The target was ribosome-binding factor A from Nitrosococcus oceani, a protein that helps the small ribosomal subunit mature. The site was a mostly helical surface with an adjoining loop and strand, where exposed hydrophobic side chains lay among charged ones. Every structure and outcome here came from computational prediction, and none was measured.

Target sequence: MSQEFSRARRVGELLQRELARLFQEELKDPRVKLVTVSHVRVSPDLRQAKAYVTFLGKEEDTQEQLAVLNKAAGFLQHGLSQRVELRVIPRLQFVYDDSIERGRRLSALIDKAVQKETDGESDNSTE

Starting antibody Fv: VH: DVQLQQSGAELVRPGASVKLSCKASGYNFDDYEVHWVKQTPVHGLEWIGAIIPLLGLSAYSQKFKGKATKTADKSSSTAYMELRSLTSEDSAVYYCTIHNLLDDSRTYWGQGTLVTVSS VL: DIVMTQSPKSMSMSVGERVTLSCKASENIRNKLSWYQQKPEQSPKLLIYGASNRHTGVPDRFTGSGSATDFTLTLSSVQAEDLADYYCGQDDTYPVTFGAGTKLELK

In silico complex, binder last:
């Protein structure tokens, strides 16, 4: 059980690196040229992979850019098969990595909490 | 409407090479992936490979590795496939087909090119 | 490679009959299945994409269904113009693979 999750993590790390190289070396479309692969989660059976990506550029185009990447998933899986020594290349799905946005929301919540405590403690003491 | 015009029939000798073309009109070449398919009575439809000109990506069936080379010329909206070292087993109808990157309903087939390899 | 198995290989039908064609995939291909119609001396034409979506201009009598590994194409009332070869193909996983086809003929 733990050996399967450890292997899935290692395959994810391998795929993340090789996808990043593939994007840097082979993608020519300006719309997706600025793609960053944040991390790749691989299923325990090693047959599925979610690649989390961010795009530098217009945020309003994120869904279209994701659609293009997911349409090209077969080509990218084919490219990976030429670069890595895996028995089976996991089926790729690209999803938007919203971890930066989640971190921003959490930071805002923390800032609001601190502001409330600061407002409650500001008694005009020149401390 | 999208139109795909493939090059004319080819009669070639064993060992030769042939370059097939597929010219597209009525669409933005950057919005499509181009696939090549072989059809014979014995094996039916066989996928040879594909290219996404916009992204510079390609894929191929292992069976046709080294046999077929696919290219595209954006300025002329034309895709090419070169078949090399021809044998009688390469005699077939070859289709180009295009698939829109964002709209699965926009898929079109060329009229096919008959390649006959005879001694 | 994902093997696509079509059945039957051929069938003879009268105009107006209901026809069901089968296509089975050797692995789960989700809904990434297309059906094509090919008439004599013509190229294949897209009928159904995404397992169940009719291509523009395809008559309502054509219905695609199924998912994962088992797919069907149903003609509710066969017309003379529907007599052709029918192929399924999957593009979930490269290489793209096709079934061997089903030939519809007049009785």
């Amino acid at each position: 059980m733990s050996q399967e999750f450890s292997r899935a993590r290692r395959v994810g790390e391998l795929l993340q690196r090789e996808l990043a190289r593939l994007f840097q070396e082979e993608l020519k479309d300006p719309r997706v040229k600025l793609v960053t692969v944040s991390h790749v989660r691989v299923s325990p059976d090693l047959r599925q992979a979610k690649a989390y990506v961010t795009f530098l550029g217009k945020e309003e185009d994120t869904q279209e850019q994701l659609a293009v990447l997911n349409k090209a998933a077969g080509f990218l899986q084919h490219g990976l098969s030429q670069r890595v020594e895996l028995r089976v290349i996991p089926r790729l799905q690209f999803v938007y990595d919203d971890s930066i946005e989640r971190g921003r929301r959490l930071s805002a919540l923390i800032d609001k909490a601190v502001q409330k405590e600061t407002d409650g403690e500001s008694d005009n003491s020149t401390e | 409407d999208v139109q795909l015009q493939q090059s004319g029939a080819e009669l070639v000798r064993p060992g030769a090479s042939v370059k097939l073309s597929c010219k597209a009109s009525g669409y933005n070449f950057d919005d499509y992936e181009v696939h090549w398919v072989k059809q014979t009575p014995v094996h039916g439809l066989e996928w040879i490979g594909a290219i996404i000109p916009l992204l510079g990506l390609s894929a191929y069936s292992q069976k046709f590795k080294g046999k077929a080379t696919k290219t595209a010329d954006k300025s002329s909206s034309t895709a090419y496939m070169e078949l090399r070292s021809l044998t009688s087993e390469d005699s077939a109808v070859y289709y180009c087909t295009i698939h829109n990157l964002l709209d699965d309903s926009r898929t079109y087939w060329g009229q096919g090119t008959l390649v006959t390899v005879s001694s | 490679d994902i093997v696509m198995t079509q059945s039957p290989k051929s069938m003879s039908m009268s105009v107006g009959e209901r026809v069901t064609l089968s296509c089975k995939a050797s692995e789960n291909i989700r809904n990434k299945l297309s059906w094509y119609q090919q008439k004599p001396e013509q190229s294949p034409k897209l009928l159904i994409y995404g397992a169940s979506n009719r291509h523009t201009g395809v008559p309502d009598r054509f219905t695609g269904s199924g998912s994962a590994t088992d797919f069907t194409l149903t003609l509710s009332s066969v017309q003379a113009e529907d007599l052709a070869d029918y192929y399924c193909g999957q593009d979930d996983t490269y290489p793209v693979t096709f079934g061997a086809g089903t030939k519809l003929e007049l009785k």

Antibody residues carry the prefix H: (heavy) or L: (light), and target residues have none. Numbering is sequential along each chain.

In the starting model, CDR-H2 covered a hydrophobic patch around Leu27, Ala72 and Phe75. H:Asp104 in CDR-H3 formed a salt bridge with Lys71, and L:Asp92 in CDR-L3 formed another with Arg91.

The first candidate, H:E33D, shortened a CDR-H1 glutamate that rested against Phe75. It ranked better than the start and was kept. The aspartate still touched Phe75, while H:Ile52 lost contact with Ala72, so the contacts did not explain the gain.

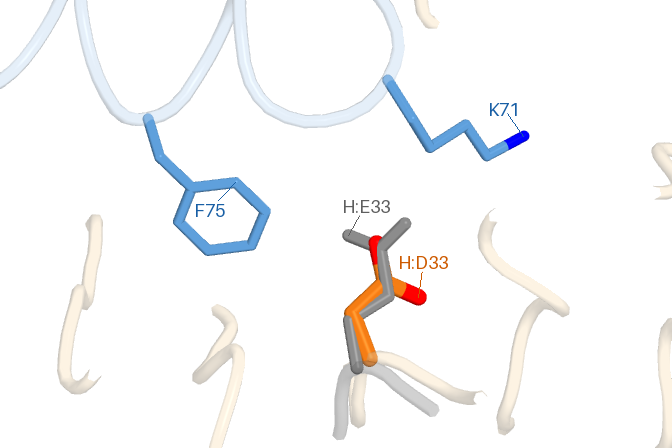
H:E33D near Lys71 and Phe75, with the old side chain in gray, the new one in orange and target residues in blue. Here and below, any dashes link polar atoms that lie close in one sampled model; the text counts only contacts that most of the models share.

L:T93V replaced a CDR-L3 threonine that only grazed Arg91. Predicted affinity increased, and the substitution was carried forward. Valine, similar in shape but without the hydroxyl, made fuller contact with Arg91, probably because it suited the aliphatic part of that side chain.

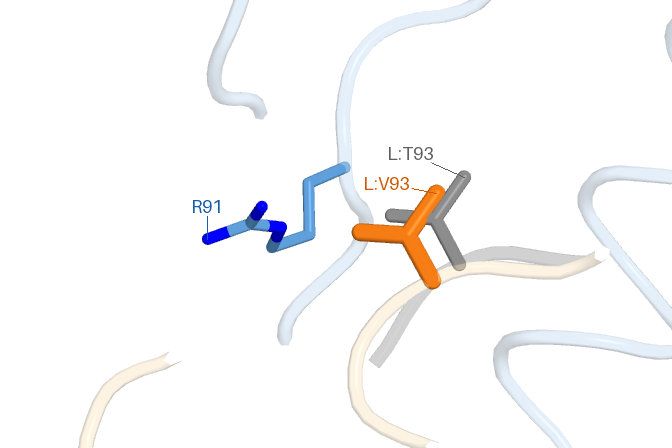
L:T93V beside target Arg91.

H:L55Y changed a CDR-H2 leucine that touched Asp29 and Val32 and shared a backbone hydrogen bond with Lys28. This candidate was predicted to bind better and became the best design so far. Tyrosine kept those interactions and also reached Leu27, Val68, Leu69 and Ala72, while neighboring H:Leu54 gained a backbone hydrogen bond with Asp29. The larger ring seemed to fill the space between the target's loop and helix more completely.

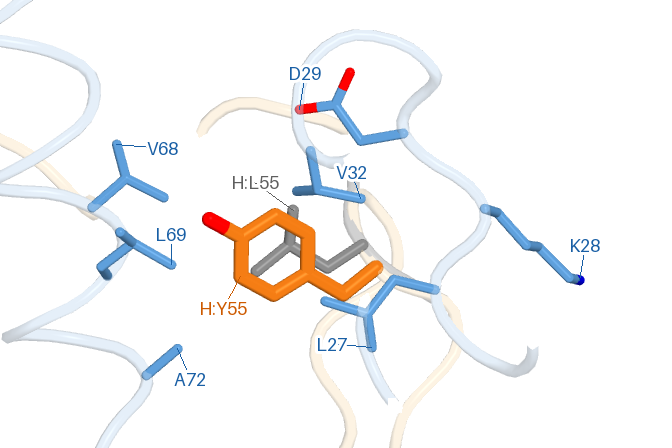
H:L55Y among target Leu27, Lys28, Asp29, Val32, Val68, Leu69 and Ala72.

H:L54I + L:Y94I altered both chains. H:Leu54 lay against Asp29 and bonded to its backbone, and L:Tyr94 in CDR-L3 covered Gly74 and Phe75. The pair ranked far worse and was dropped. No reliable complex emerged, leaving no contacts to inspect. A β-branched residue may have strained CDR-H2, or the tyrosine ring may have been missed, but the two effects could not be separated.

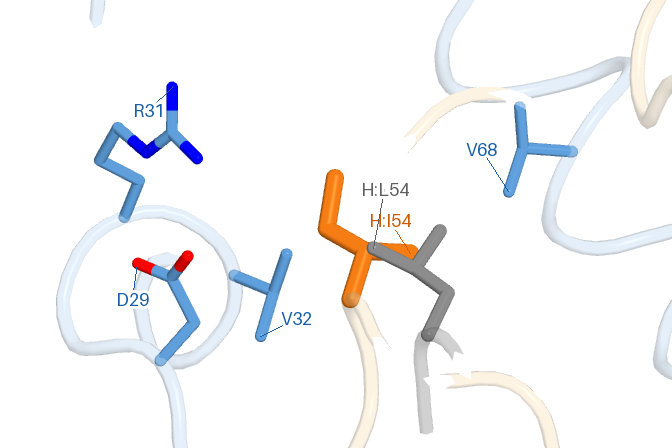
H:L54I with target Asp29, Arg31, Val32 and Val68.

H:L54K + H:A59I put a charge at the same leucine position and enlarged a CDR-H2 alanine that sat against Phe75 and His78. Predicted affinity was far lower, and neither substitution was kept. The antibody shifted: H:Lys54 formed salt bridges with Asp61 and Glu64 and a backbone hydrogen bond to Arg31, and H:Tyr55 picked up Glu64 and Gln65. H:Ile59 still touched Phe75, but H:Asp33, H:Ala50 and H:Ile52 all lost it. Whichever substitution drove the shift, the new polar contacts apparently could not make up for uncovering Phe75.

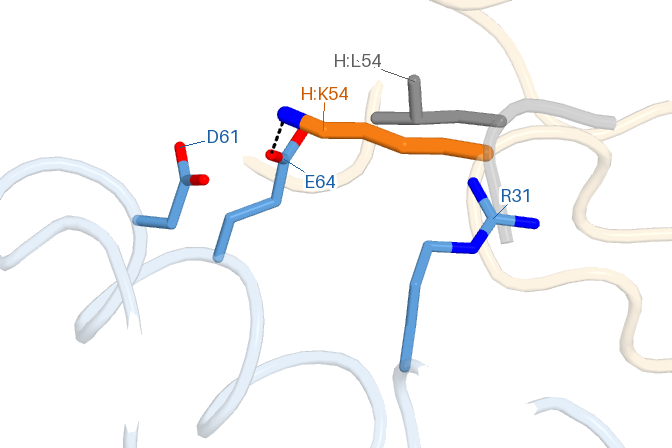
H:L54K with target Arg31, Asp61 and Glu64, with the old binder overlaid on the new pose.

In CDR-H3, H:L102I swapped a leucine touching Glu64 and Val68 for its isomer. The candidate ranked about the same, so leucine stayed. Isoleucine reached the same two residues, suggesting that the branch point mattered little here. Elsewhere, a salt bridge between L:Glu27 and Arg47 disappeared without evident cost.

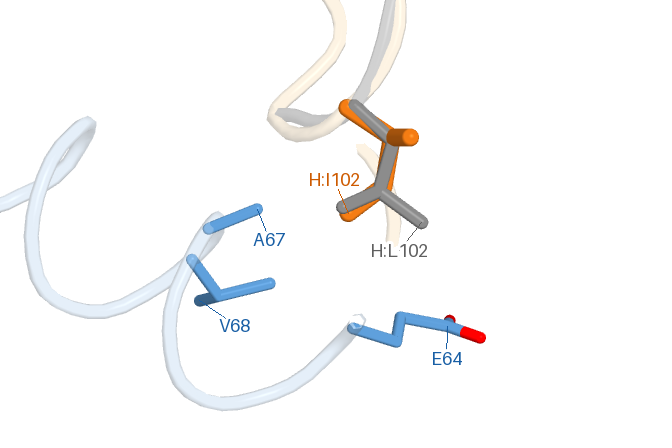
H:L102I next to target Glu64, Ala67 and Val68.

H:L54Y + L:Y94E replaced the leucine at Asp29 with an aromatic residue and the tyrosine over Gly74 and Phe75 with an acid. It was predicted to bind far worse and was discarded. The modelling gave no trustworthy placement of the antibody. A carboxylate beside Phe75 would plausibly be costly to bury, although the bulk added to CDR-H2 could equally have been responsible.

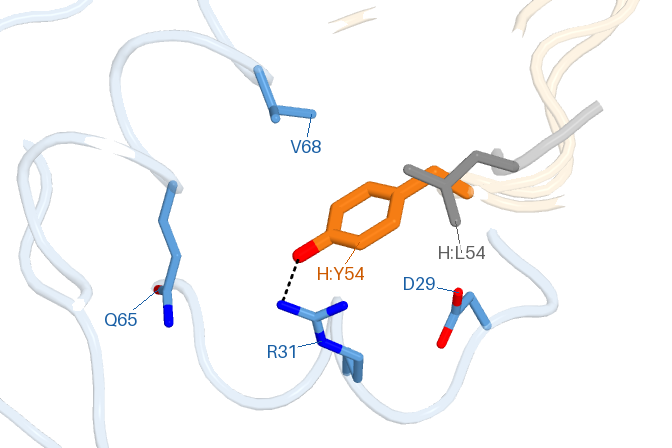
H:L54Y with target Asp29, Arg31, Gln65 and Val68.

H:S58Y enlarged a CDR-H2 serine that had only marginal contact with Phe75 and His78. Predicted affinity was essentially unchanged, and the serine was retained. Tyrosine engaged those residues no more than serine had, probably because this side chain pointed away from the patch.

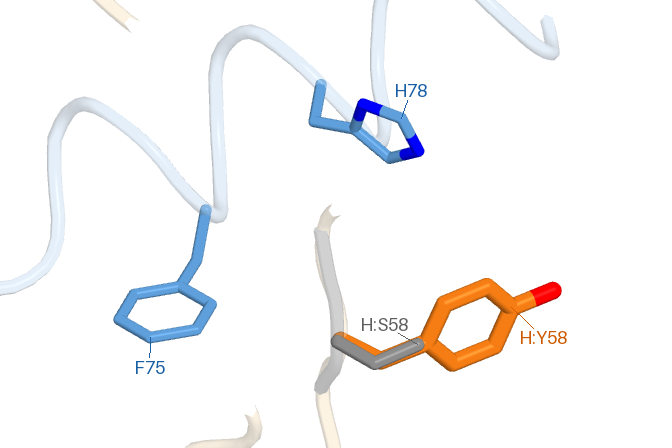
H:S58Y near target Phe75 and His78.

H:I51L changed another CDR-H2 residue, one that just brushed Phe75. It ranked level with the best design so far and was not adopted. Leucine's contact was equally faint, consistent with a position that mainly supported the antibody's own fold.

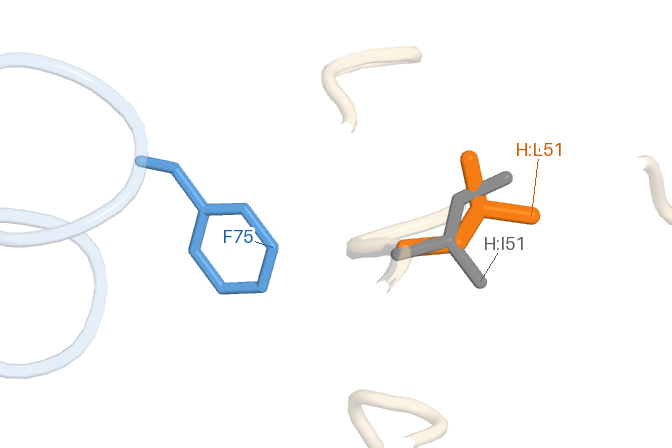
H:I51L with target Phe75.

H:G56Y placed a large side chain at a CDR-H2 glycine that lightly touched Lys28. The result was far inferior by the score, so glycine remained. No dependable pose was available to show why. Glycine permits backbone angles that other residues disfavor, and the turn presenting H:Tyr55 may have needed that freedom or lacked room for another ring.

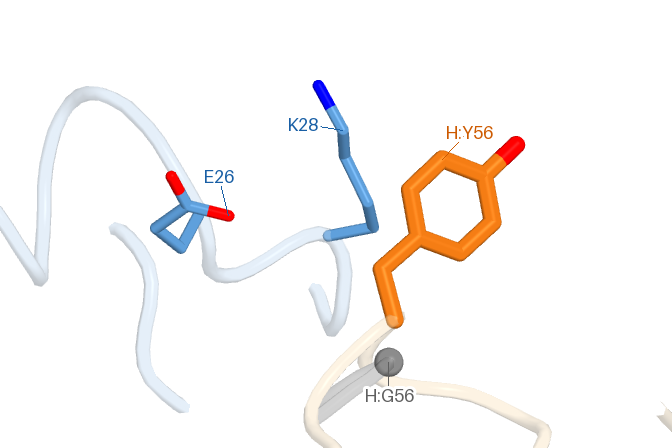
H:G56Y near target Glu26 and Lys28.

H:I52V trimmed one carbon from a CDR-H2 isoleucine that leaned on Phe75. Predicted affinity decreased sharply, and the substitution was rejected. The complex could not be modelled with confidence. Valine may have been too short to cover Phe75, though that is a tentative explanation for so large an effect.

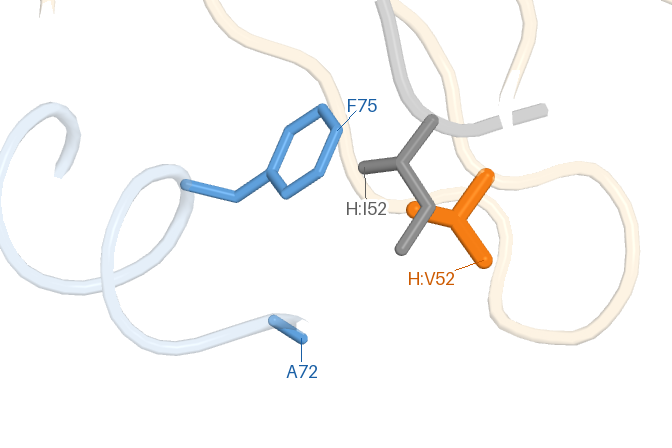
H:I52V beside target Ala72 and Phe75.

H:D33A + H:I52M changed two residues that both contacted Phe75. The candidate was superior by the score, and both substitutions were carried forward. Each new residue still touched Phe75, and methionine also reached Ala72. Removing a charge beside the ring and adding a longer, flexible hydrophobic side chain could each have helped, but neither was tested alone.

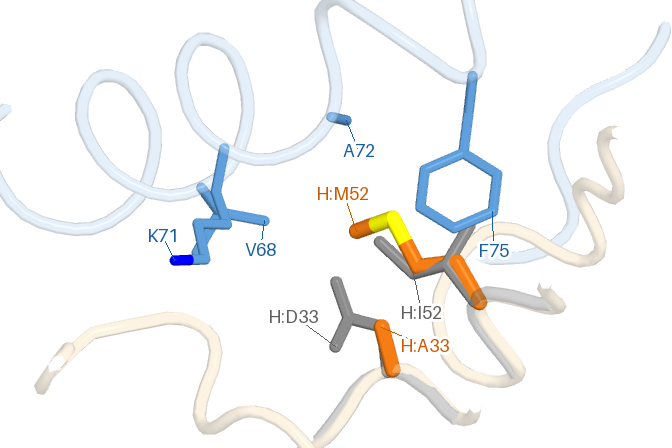
H:D33A + H:I52M with target Val68, Lys71, Ala72 and Phe75.

H:L101F enlarged a CDR-H3 leucine that lay against Lys71. It ranked worse and was set aside. Phenylalanine kept the Lys71 contact, but H:Leu102 lost Val68, suggesting that the ring displaced its neighbor without adding anything.

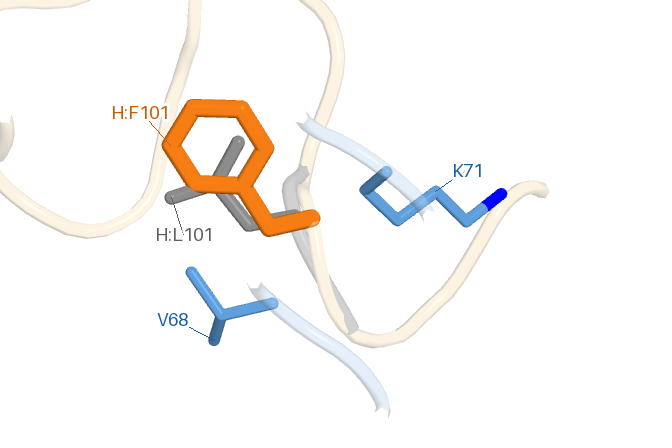
H:L101F near target Val68 and Lys71.

H:Y55R replaced the tyrosine nestled among Leu27, Asp29, Val32, Val68, Leu69 and Ala72. Predicted affinity was much lower, so tyrosine stayed. Arginine kept the backbone bond to Lys28 and formed a salt bridge with Asp29, but it lost Val32, Leu69 and Ala72 and brought its charge close to Arg31. The backbone bond between H:Leu54 and Asp29 also disappeared. Lost packing and charge repulsion probably outweighed the salt bridge.

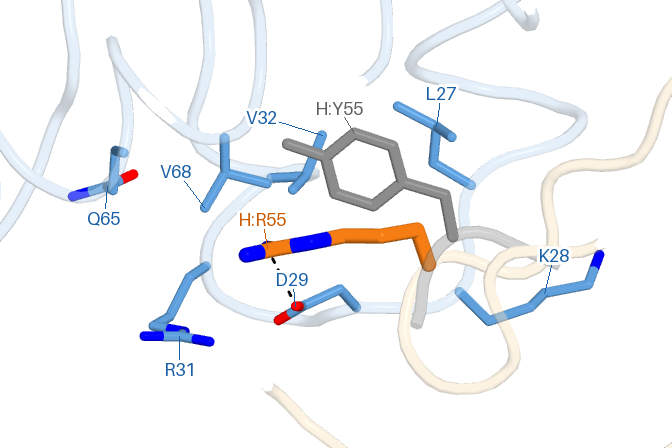
H:Y55R among target Leu27, Lys28, Asp29, Arg31, Val32, Gln65 and Val68.

The best design overall carried H:E33A + H:I52M + H:L55Y + L:T93V relative to the start. It ranked far better than the starting antibody, and its interface was predicted with confidence.

Final sequences: VH: DVQLQQSGAELVRPGASVKLSCKASGYNFDDYAVHWVKQTPVHGLEWIGAIMPLYGLSAYSQKFKGKATKTADKSSSTAYMELRSLTSEDSAVYYCTIHNLLDDSRTYWGQGTLVTVSS VL: DIVMTQSPKSMSMSVGERVTLSCKASENIRNKLSWYQQKPEQSPKLLIYGASNRHTGVPDRFTGSGSATDFTLTLSSVQAEDLADYYCGQDDVYPVTFGAGTKLELK

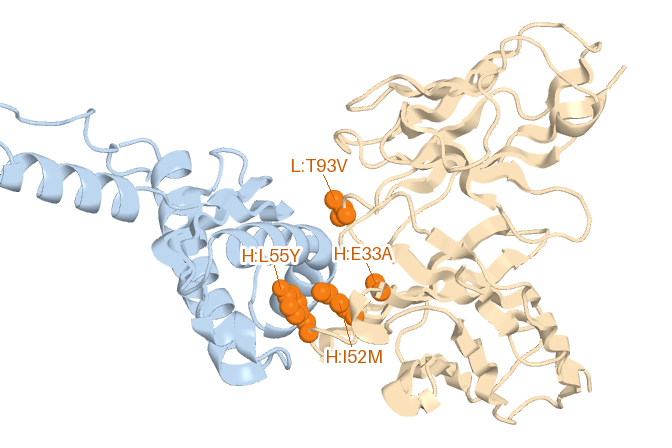
The final complex, with the target in pale blue, the binder in pale orange and side chains that differ from the start as orange spheres.

Overall, the predictions favored a largely nonpolar enclosure around Phe75, built from small residues (H:Ala33, H:Ala50, H:Ala59), longer hydrophobic ones (H:Met52, H:Leu57) and the ring of L:Tyr94. Between the target's loop and helix, they preferred aromatic H:Tyr55 to leucine or arginine, flanked by H:Leu54 and H:Gly56 and with backbone hydrogen bonds to Lys28 and Asp29. Aliphatic side chains suited the contacts made by H:Leu101, H:Leu102 and L:Val93. Around this core, the best model paired H:Asp104 with Lys71, L:Asp92 with Arg91, and L:Glu27 with Arg47 and Arg91, although those acids were never varied.

The predictions disfavored a shorter side chain at H:52, arginine at H:55, and bulky rings at H:56 or H:101. Replacing H:Leu54 together with L:Tyr94 or H:Ala59 also fared badly. Where new salt bridges came at the expense of hydrophobic packing, predicted affinity fell.